Student: The starting design is an antibody Fv with these chains: VH: DVQLQESGPSLVKPSQTLSLTCSVTGDSIDDLPWSWIRKFPGNRLEYMGYVYNPYFLHYNPSLKSRISITRDTSKNQYYLDLNSVTTEDTATYYCANGVGYYWGQGTLVTVSA VL: DIVLTQSPATLSVTPGNSVSLSCRASQSVDSFRHWYQQKSHESPRLLIKFRSELASGIPSRFSGSGSGTDFTLSINSVETEDFGMYFCQQDQGDDETFGGGTKLEIK

Its target is a TonB C-terminal domain-containing protein from Myxococcota, possibly just one domain of it: MPSPKIALALGVLLSALASADASRAAAQEDGGFDRSAASSALSSVDLAKCKNPKAARGEGHVLVRFAPSGSASEAVVDKGPMVGTPVAKCIAGQYKKAKVPAFKGQPVQVGKTFHFD

Co-folded model of the target and the binder:
Amino acid sequence: MPSPKIALALGVLLSALASADASRAAAQEDGGFDRSAASSALSSVDLAKCKNPKAARGEGHVLVRFAPSGSASEAVVDKGPMVGTPVAKCIAGQYKKAKVPAFKGQPVQVGKTFHFD
Amino acid sequence: DVQLQESGPSLVKPSQTLSLTCSVTGDSIDDLPWSWIRKFPGNRLEYMGYVYNPYFLHYNPSLKSRISITRDTSKNQYYLDLNSVTTEDTATYYCANGVGYYWGQGTLVTVSA
Amino acid sequence: DIVLTQSPATLSVTPGNSVSLSCRASQSVDSFRHWYQQKSHESPRLLIKFRSELASGIPSRFSGSGSGTDFTLSINSVETEDFGMYFCQQDQGDDETFGGGTKLEIK
Repeated sequence: MPSPKIALALGVLLSALASADASRAAAQEDGGFDRSAASSALSSVDLAKCKNPKAARGEGHVLVRFAPSGSASEAVVDKGPMVGTPVAKCIAGQYKKAKVPAFKGQPVQVGKTFHFD
Repeated sequence: DVQLQESGPSLVKPSQTLSLTCSVTGDSIDDLPWSWIRKFPGNRLEYMGYVYNPYFLHYNPSLKSRISITRDTSKNQYYLDLNSVTTEDTATYYCANGVGYYWGQGTLVTVSA
Repeated sequence: DIVLTQSPATLSVTPGNSVSLSCRASQSVDSFRHWYQQKSHESPRLLIKFRSELASGIPSRFSGSGSGTDFTLSINSVETEDFGMYFCQQDQGDDETFGGGTKLEIK
């Protein structure tokens, strides 16, 4: 396991490198929720399994709810041309695989803008 | 065909809570964003917020201390509660889905003593 | 808070002429921007969604364009049924906002 000092340094560095990402999470007091780790985890989600010639395409937005365990307990596609179509559920399902370090307190909601081809 | 219809009081007194219902027919309200929008005298539109499910809500930041949007999937209805109203909350209130593919016909709510 | 400023406030046009309605955003907006029409005593009607996609049932004389902070709704060969209010809207930020509207009226 990486030490807390090494993990913290990596988190800060990754946060600085991702500063241009428009998908920043809404700020909340959350007992140690790692927003850099969340941004990285959501950026790493692979949507290839959801590709379908008939599916709506373009820019979308997903909301992800992280439980204190660090697991994404709920996700929905709330904006974009995929909303209200079957592919939106597939996309949300991929985002539910995201994980962050466990934290204390209430669940935390994070948003992410994504491109879907 | 999907239809949305607003219902509730047309007159509310200052400091009370404005409560409206949107009844939806022709589609289920599960797993979709369902919105409230209002139009003030003078034609200004304001997006108020939406409900997706019990875990995901979005409220206009200017209203977030006073607004509640909830749903009842067994009745296929969603609701607006706006607390502590003033005469500045006089508007036509619309329910709508998605980016506004379907709109209700709107209901005028007047806030006056 | 992303402010949308529409211009002109009123646009008078003779049927058959073409017009452009402007919407300027206080911050860059990409794909989550839309245009609505509202006639007297009617609910708003979606015209353009997601930058430039024509909504179902909307005539091809309507089109949306622009990028960054400047967006345009174009109406080629205005018809008498087109007169009314036009609103731009964005839902990219943490809040959704509408422009103040442009009234399109007969000259």

How does the antibody sit?

Tutor: Every structure and outcome here comes from computation, with nothing measured in an experiment. Numbering runs sequentially along each chain; binder residues carry VH or VL, and unprefixed residues are the target's.

The Fv covers several strands and an adjoining loop. In CDR-H2, VH F56 lies across a patch including L63, V64 and V76, while VH Y55 rests against R65 and E74. VH Y50 hydrogen-bonds to D78, and VH Y52 to the backbone of V77. CDR-H1 meets V83 and G84, with VH D31 forming a salt bridge to K89. VL F32 lies over E59, G60 and K79, VL F50 covers G80 and P81, and the CDR-L3 backbone hydrogen-bonds to K79.

Student: Each round is compared with the incumbent, the best design so far. What does VH Y55→R do?

Tutor: Predicted affinity rises, making this the incumbent. Arginine still rests against R65 and E74, but adds a salt bridge to E74 and a backbone hydrogen bond to R65. The pose shifts, bringing VH L57 into a backbone hydrogen bond with Q109 and breaking the bridge from VH D31 to K89. Pairing a positive charge with E74 plausibly drives the gain.

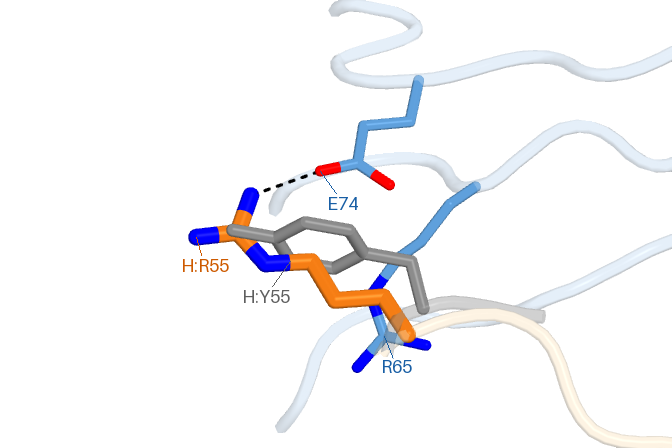
VH Y55→R beside target R65 and E74, with the old binder laid onto the new pose, the old side chain gray, the new one orange and target residues blue. Throughout, dashed lines are the polar contacts of just the one model drawn; some don't hold up in repeat predictions, and the text doesn't count them.

Student: What about VH Y52→F?

Tutor: It ranks lower and is dropped. Without its hydroxyl, the ring still meets V76 and D78 and also touches V77. However, VH P33 leaves D78, VH Y50 leaves L63, and VH R55 loses its bond to R65, so the cost may be indirect.

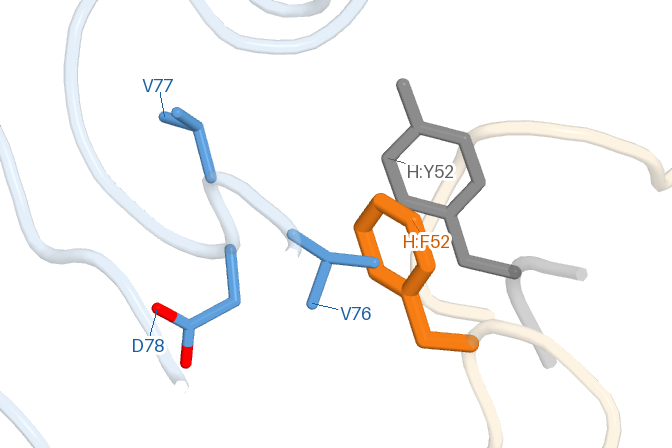
VH Y52→F with target V76, V77 and D78.

Student: And VH F56→L?

Tutor: That substitution is predicted to diminish binding, so the incumbent stays. Leucine keeps E74, A75, V76 and Q109 but gives up L63, V64 and R65. The pose moves, and VL G93 loses its hydrogen bond to K79. Leucine seems too short to span this patch.

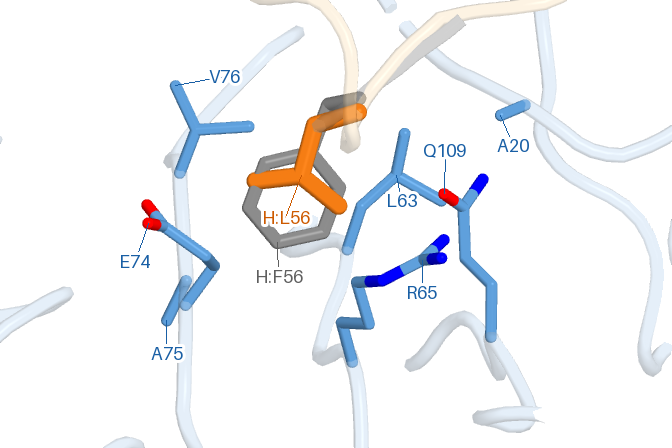
VH F56→L near target L63, R65 and V76, with the old binder laid onto the new pose.

Student: How does VL F50→H fare?

Tutor: It ranks about the same and is not adopted. Histidine covers G80 and P81 as phenylalanine does, while VL F32 picks up H61. Either flat ring appears to suit this loop.

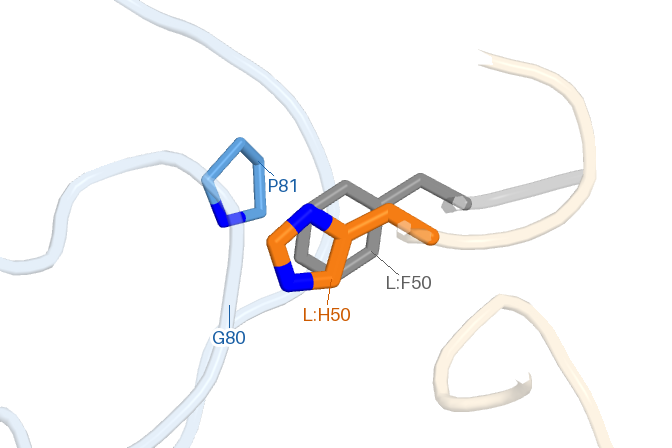
VL F50→H against target G80 and P81.

Student: What happens with VL D94→V?

Tutor: The predicted effect is negative, and the incumbent holds. Aspartate only grazes H61, L63 and K79; valine makes no lasting contact. The pose shifts, and although VH N53 bonds to E74 and VH V99 reaches V83, VH Y50 stops packing against L63 and D78. A branched, nonpolar residue here may alter how the Fv settles.

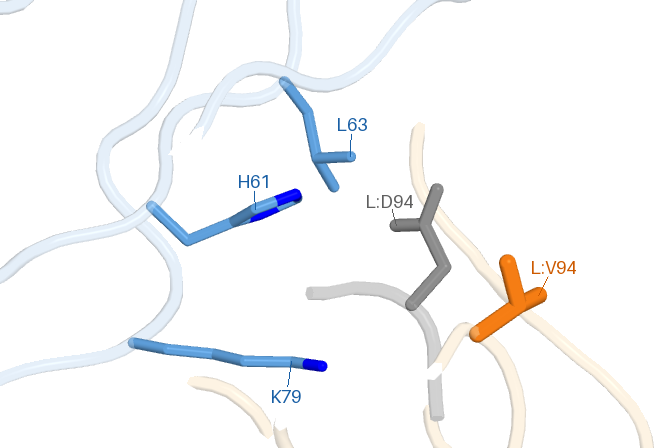
VL D94→V near target H61, L63 and K79.

Student: Suppose we combine VH Y59→P + VL F32→I.

Tutor: The pair ranks far worse and is discarded. Beforehand, VH Y59 merely brushes I6, whereas VL F32 lies against E59, G60, K79 and T113. The variant cannot be placed reliably. Proline could distort the backbone, or isoleucine could fit poorly, but their effects cannot be separated.

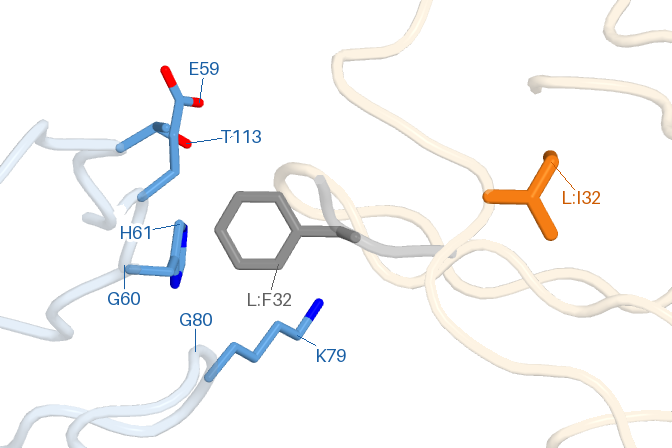
VL F32→I near target E59, G60, K79 and T113, with the variant laid onto the earlier design's pose.

Student: What does VL S31→D do?

Tutor: Predicted affinity falls sharply, so serine stays. It sits against E59, and aspartate would put another negative charge there. Repulsion is a reasonable guess, though the variant has no trustworthy pose to check.

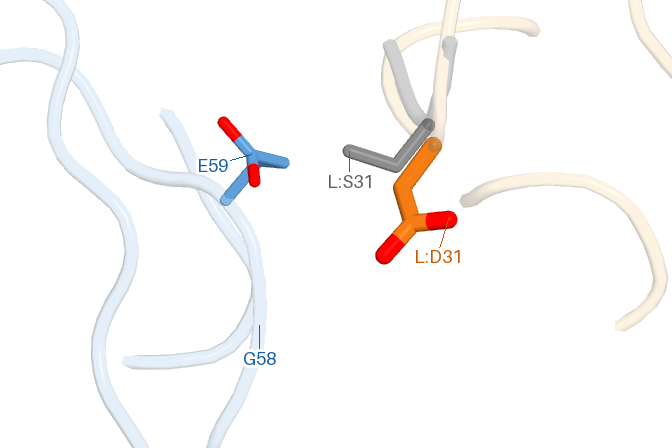
VL S31→D beside target G58 and E59.

Student: And VL D91→M + VL E96→H?

Tutor: Together they rank lower, and neither is kept. VL M91 retains the backbone hydrogen bond to K79 but loses the packing, and VL H96 offers only a glancing contact where glutamate forms a salt bridge. The pose also shifts. Stripping negative charge from around this lysine probably hurts, though neither substitution is tested alone.

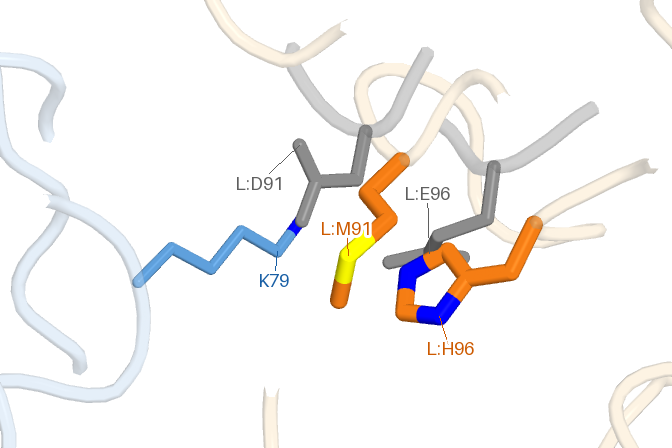
VL D91→M + VL E96→H around target K79.

Student: How about VL S31→R + VL F50→L?

Tutor: The predicted effect is strongly negative, leaving the incumbent in place. The original residues meet E59 and the G80 and P81 loop, respectively, and no dependable pose emerges for their replacements. Arginine might crowd its site despite the attractive charge, or the loop might need a ring; this round cannot tell us which.

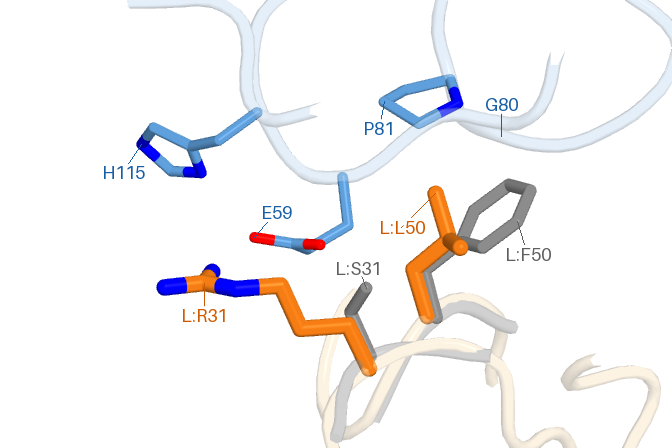
VL S31→R + VL F50→L with target E59, G80, P81 and H115.

Student: What comes of VH L57→T + VL D94→N?

Tutor: This pair ranks higher, and both carry forward. Threonine only skims Q109, losing the backbone hydrogen bond, while asparagine stays as loosely engaged with H61, L63 and K79 as aspartate. VH Y50 also leaves L63, and VH F56 leaves V64. These contacts don't explain the gain, and neither substitution can take sole credit.

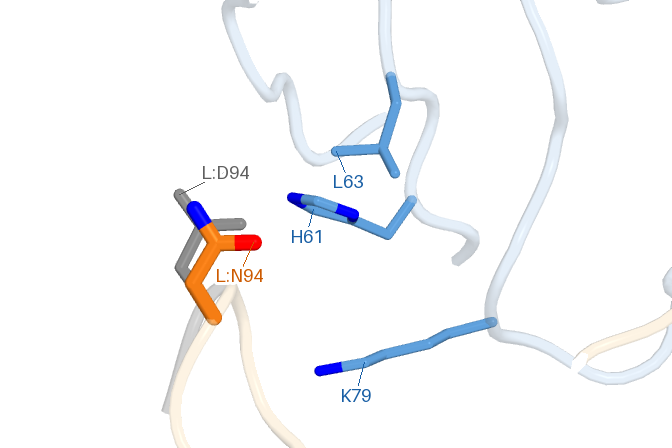
VL D94→N near target H61, L63 and K79.

Student: What about VL G93→N?

Tutor: It ranks worse, so glycine remains. Asparagine makes a hydrogen bond to T113 in place of glycine's backbone bond to K79. The bond to the lysine, or the backbone flexibility that glycine allows, seems worth more.

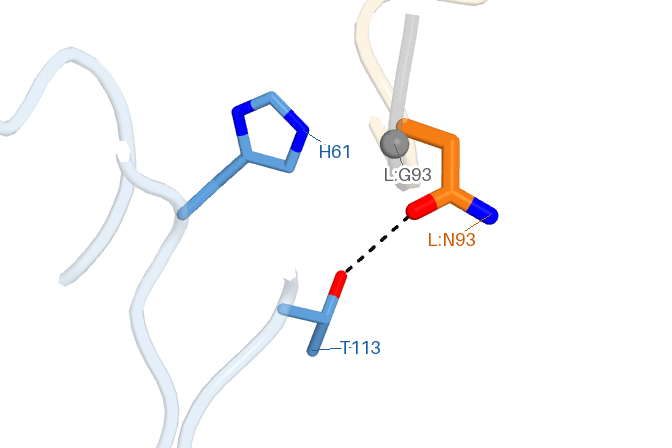
VL G93→N with target H61 and T113.

Student: And VH Y52→R?

Tutor: It is predicted to diminish binding greatly and is set aside. Tyrosine lies against V76 and D78, while the arginine variant's placement is too uncertain to read. Although D78 offers an opposite charge, a flexible, charged side chain may be a poor replacement for a ring against V76.

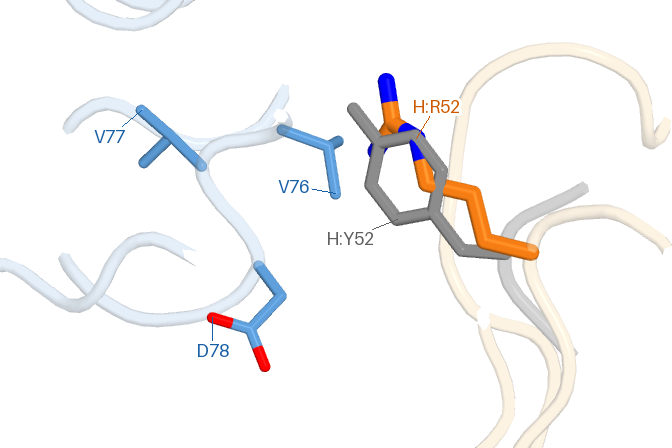
VH Y52→R beside target V76, V77 and D78.

Student: How does VL F32→W do?

Tutor: It ranks far lower, and the incumbent stands. Tryptophan keeps E59, G60 and K79 and trades T113 for G80. Meanwhile, packing is lost between VL S31 and E59, VL D91 and K79, and VH P33 and D78. The larger ring may push these partners apart.

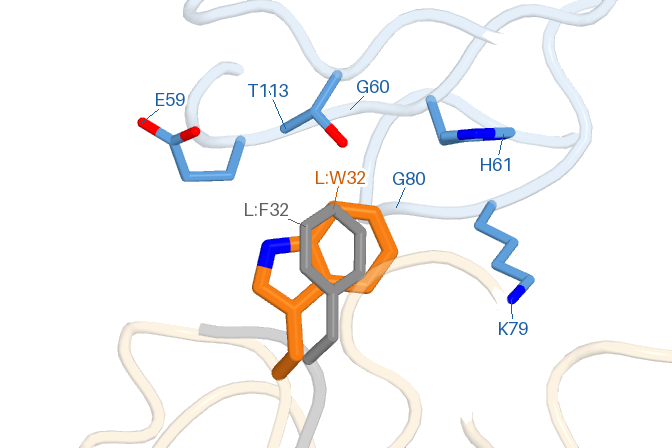
VL F32→W among target E59, G60, K79, G80 and T113.

Student: What does VL Q92→G change?

Tutor: Predicted affinity falls, so glutamine is retained. It makes only marginal contact with K79, and glycine has no consistent contact. That hardly explains the result, though glycine might loosen the loop holding K79.

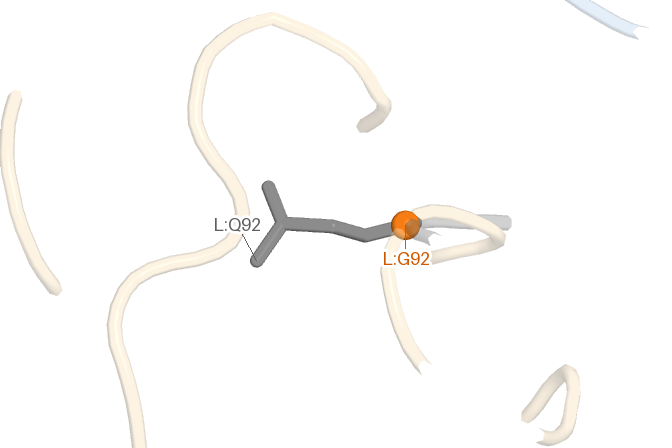
VL Q92→G, with no target residue close enough to be drawn.

Student: And VH F56→M?

Tutor: This is predicted to boost binding and becomes the incumbent. Methionine lets go of A75 but keeps L63, R65, E74, V76 and Q109, and VH T57 gains a backbone hydrogen bond to Q109. Its long, unbranched side chain reaches L63 and R65, which leucine misses, and its flexibility may let the neighbouring backbone settle.

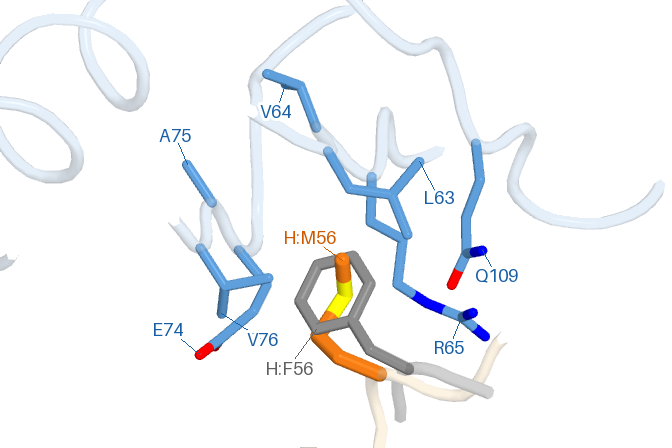
VH F56→M against target L63, R65, E74, V76 and Q109.

Student: What happens with VL F32→L?

Tutor: Predicted affinity falls steeply, and the substitution is rejected. Leucine holds on to E59 but loses G60, K79 and T113 as the pose shifts. A shorter, branched side chain apparently cannot cover this surface.

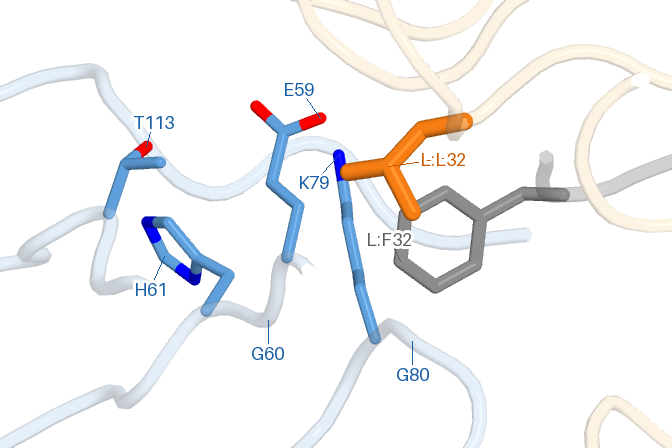
VL F32→L near target E59, G60, K79 and T113.

Student: And VL F32→M?

Tutor: The ranking is essentially unchanged, so phenylalanine stays. Methionine preserves E59, G60 and K79 and exchanges T113 for G80, while VL S31 switches from packing against E59 to hydrogen-bonding with it. This suggests that reach without excess bulk matters more here than aromaticity.

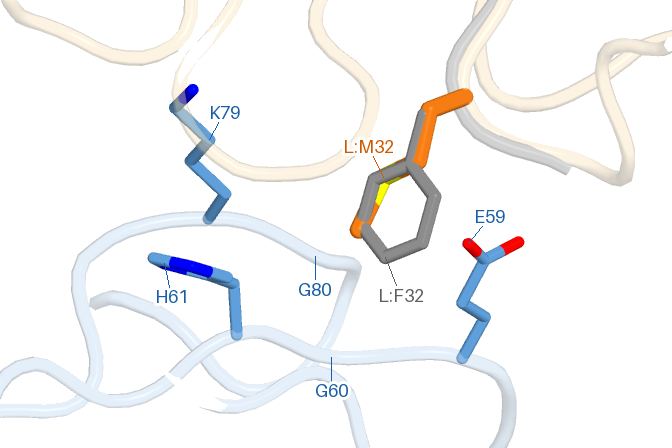
VL F32→M near target E59, G60, K79 and G80, with the old binder laid onto the new pose.

Student: What about VL D91→Y?

Tutor: It ranks much worse and is not kept. Tyrosine preserves both the backbone hydrogen bond and the packing with K79, but VL E96 loses its packing and salt bridge there. The bulky ring may disrupt that charge pair, and added VH contacts with K89, E74 and A75 do not appear to compensate.

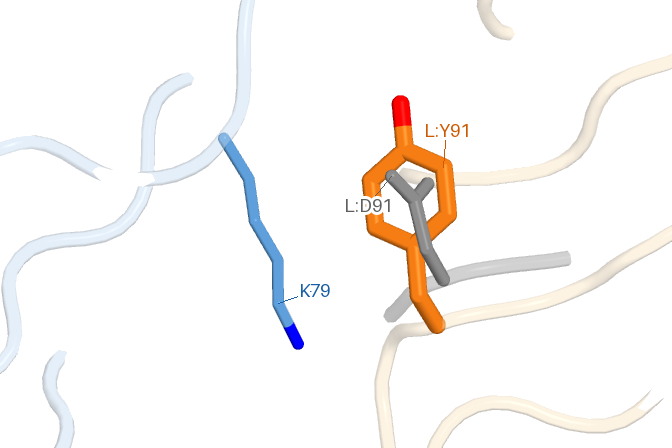
VL D91→Y beside target K79.

Student: Which design comes out best overall?

Tutor: The one carrying VH Y55→R + VH F56→M + VH L57→T + VL D94→N. It ranks far higher than the start, and its interface is predicted with confidence. Its chains are: VH: DVQLQESGPSLVKPSQTLSLTCSVTGDSIDDLPWSWIRKFPGNRLEYMGYVYNPRMTHYNPSLKSRISITRDTSKNQYYLDLNSVTTEDTATYYCANGVGYYWGQGTLVTVSA VL: DIVLTQSPATLSVTPGNSVSLSCRASQSVDSFRHWYQQKSHESPRLLIKFRSELASGIPSRFSGSGSGTDFTLSINSVETEDFGMYFCQQDQGNDETFGGGTKLEIK

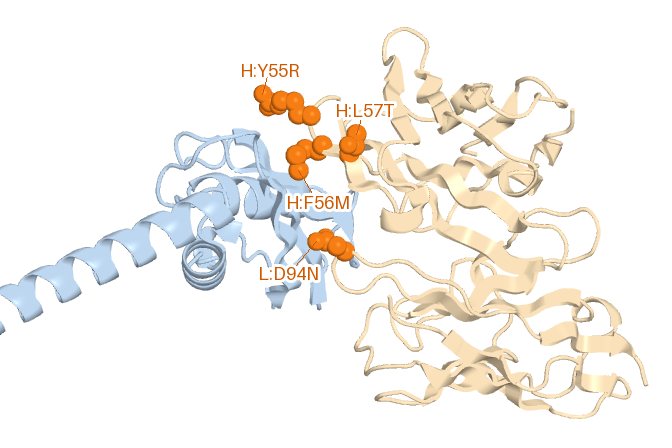
The whole final complex, with the target pale blue, the binder pale orange and side chains that differ from the start as orange spheres.

Student: So what does this target want from a binder?

Tutor: The predictions favor a positive charge at VH 55 for E74, a long, flexible hydrophobic side chain at VH 56 spanning L63 and V76, and tyrosine at VH 52 against V76. They also favor VH T57 and VL N94 as a pair, for unclear reasons.

On the VL side, they favor surrounding K79 with backbone hydrogen bonds from VL D91 and VL G93 and a salt bridge from VL E96. Phenylalanine or methionine suits VL 32, and phenylalanine or histidine suits VL 50, over G80 and P81.

They argue against aspartate at VL 31 beside E59, arginine at VH 52, leucine at VH 56 or VL 32, tryptophan at VL 32, and substitutions that disturb the contacts around K79.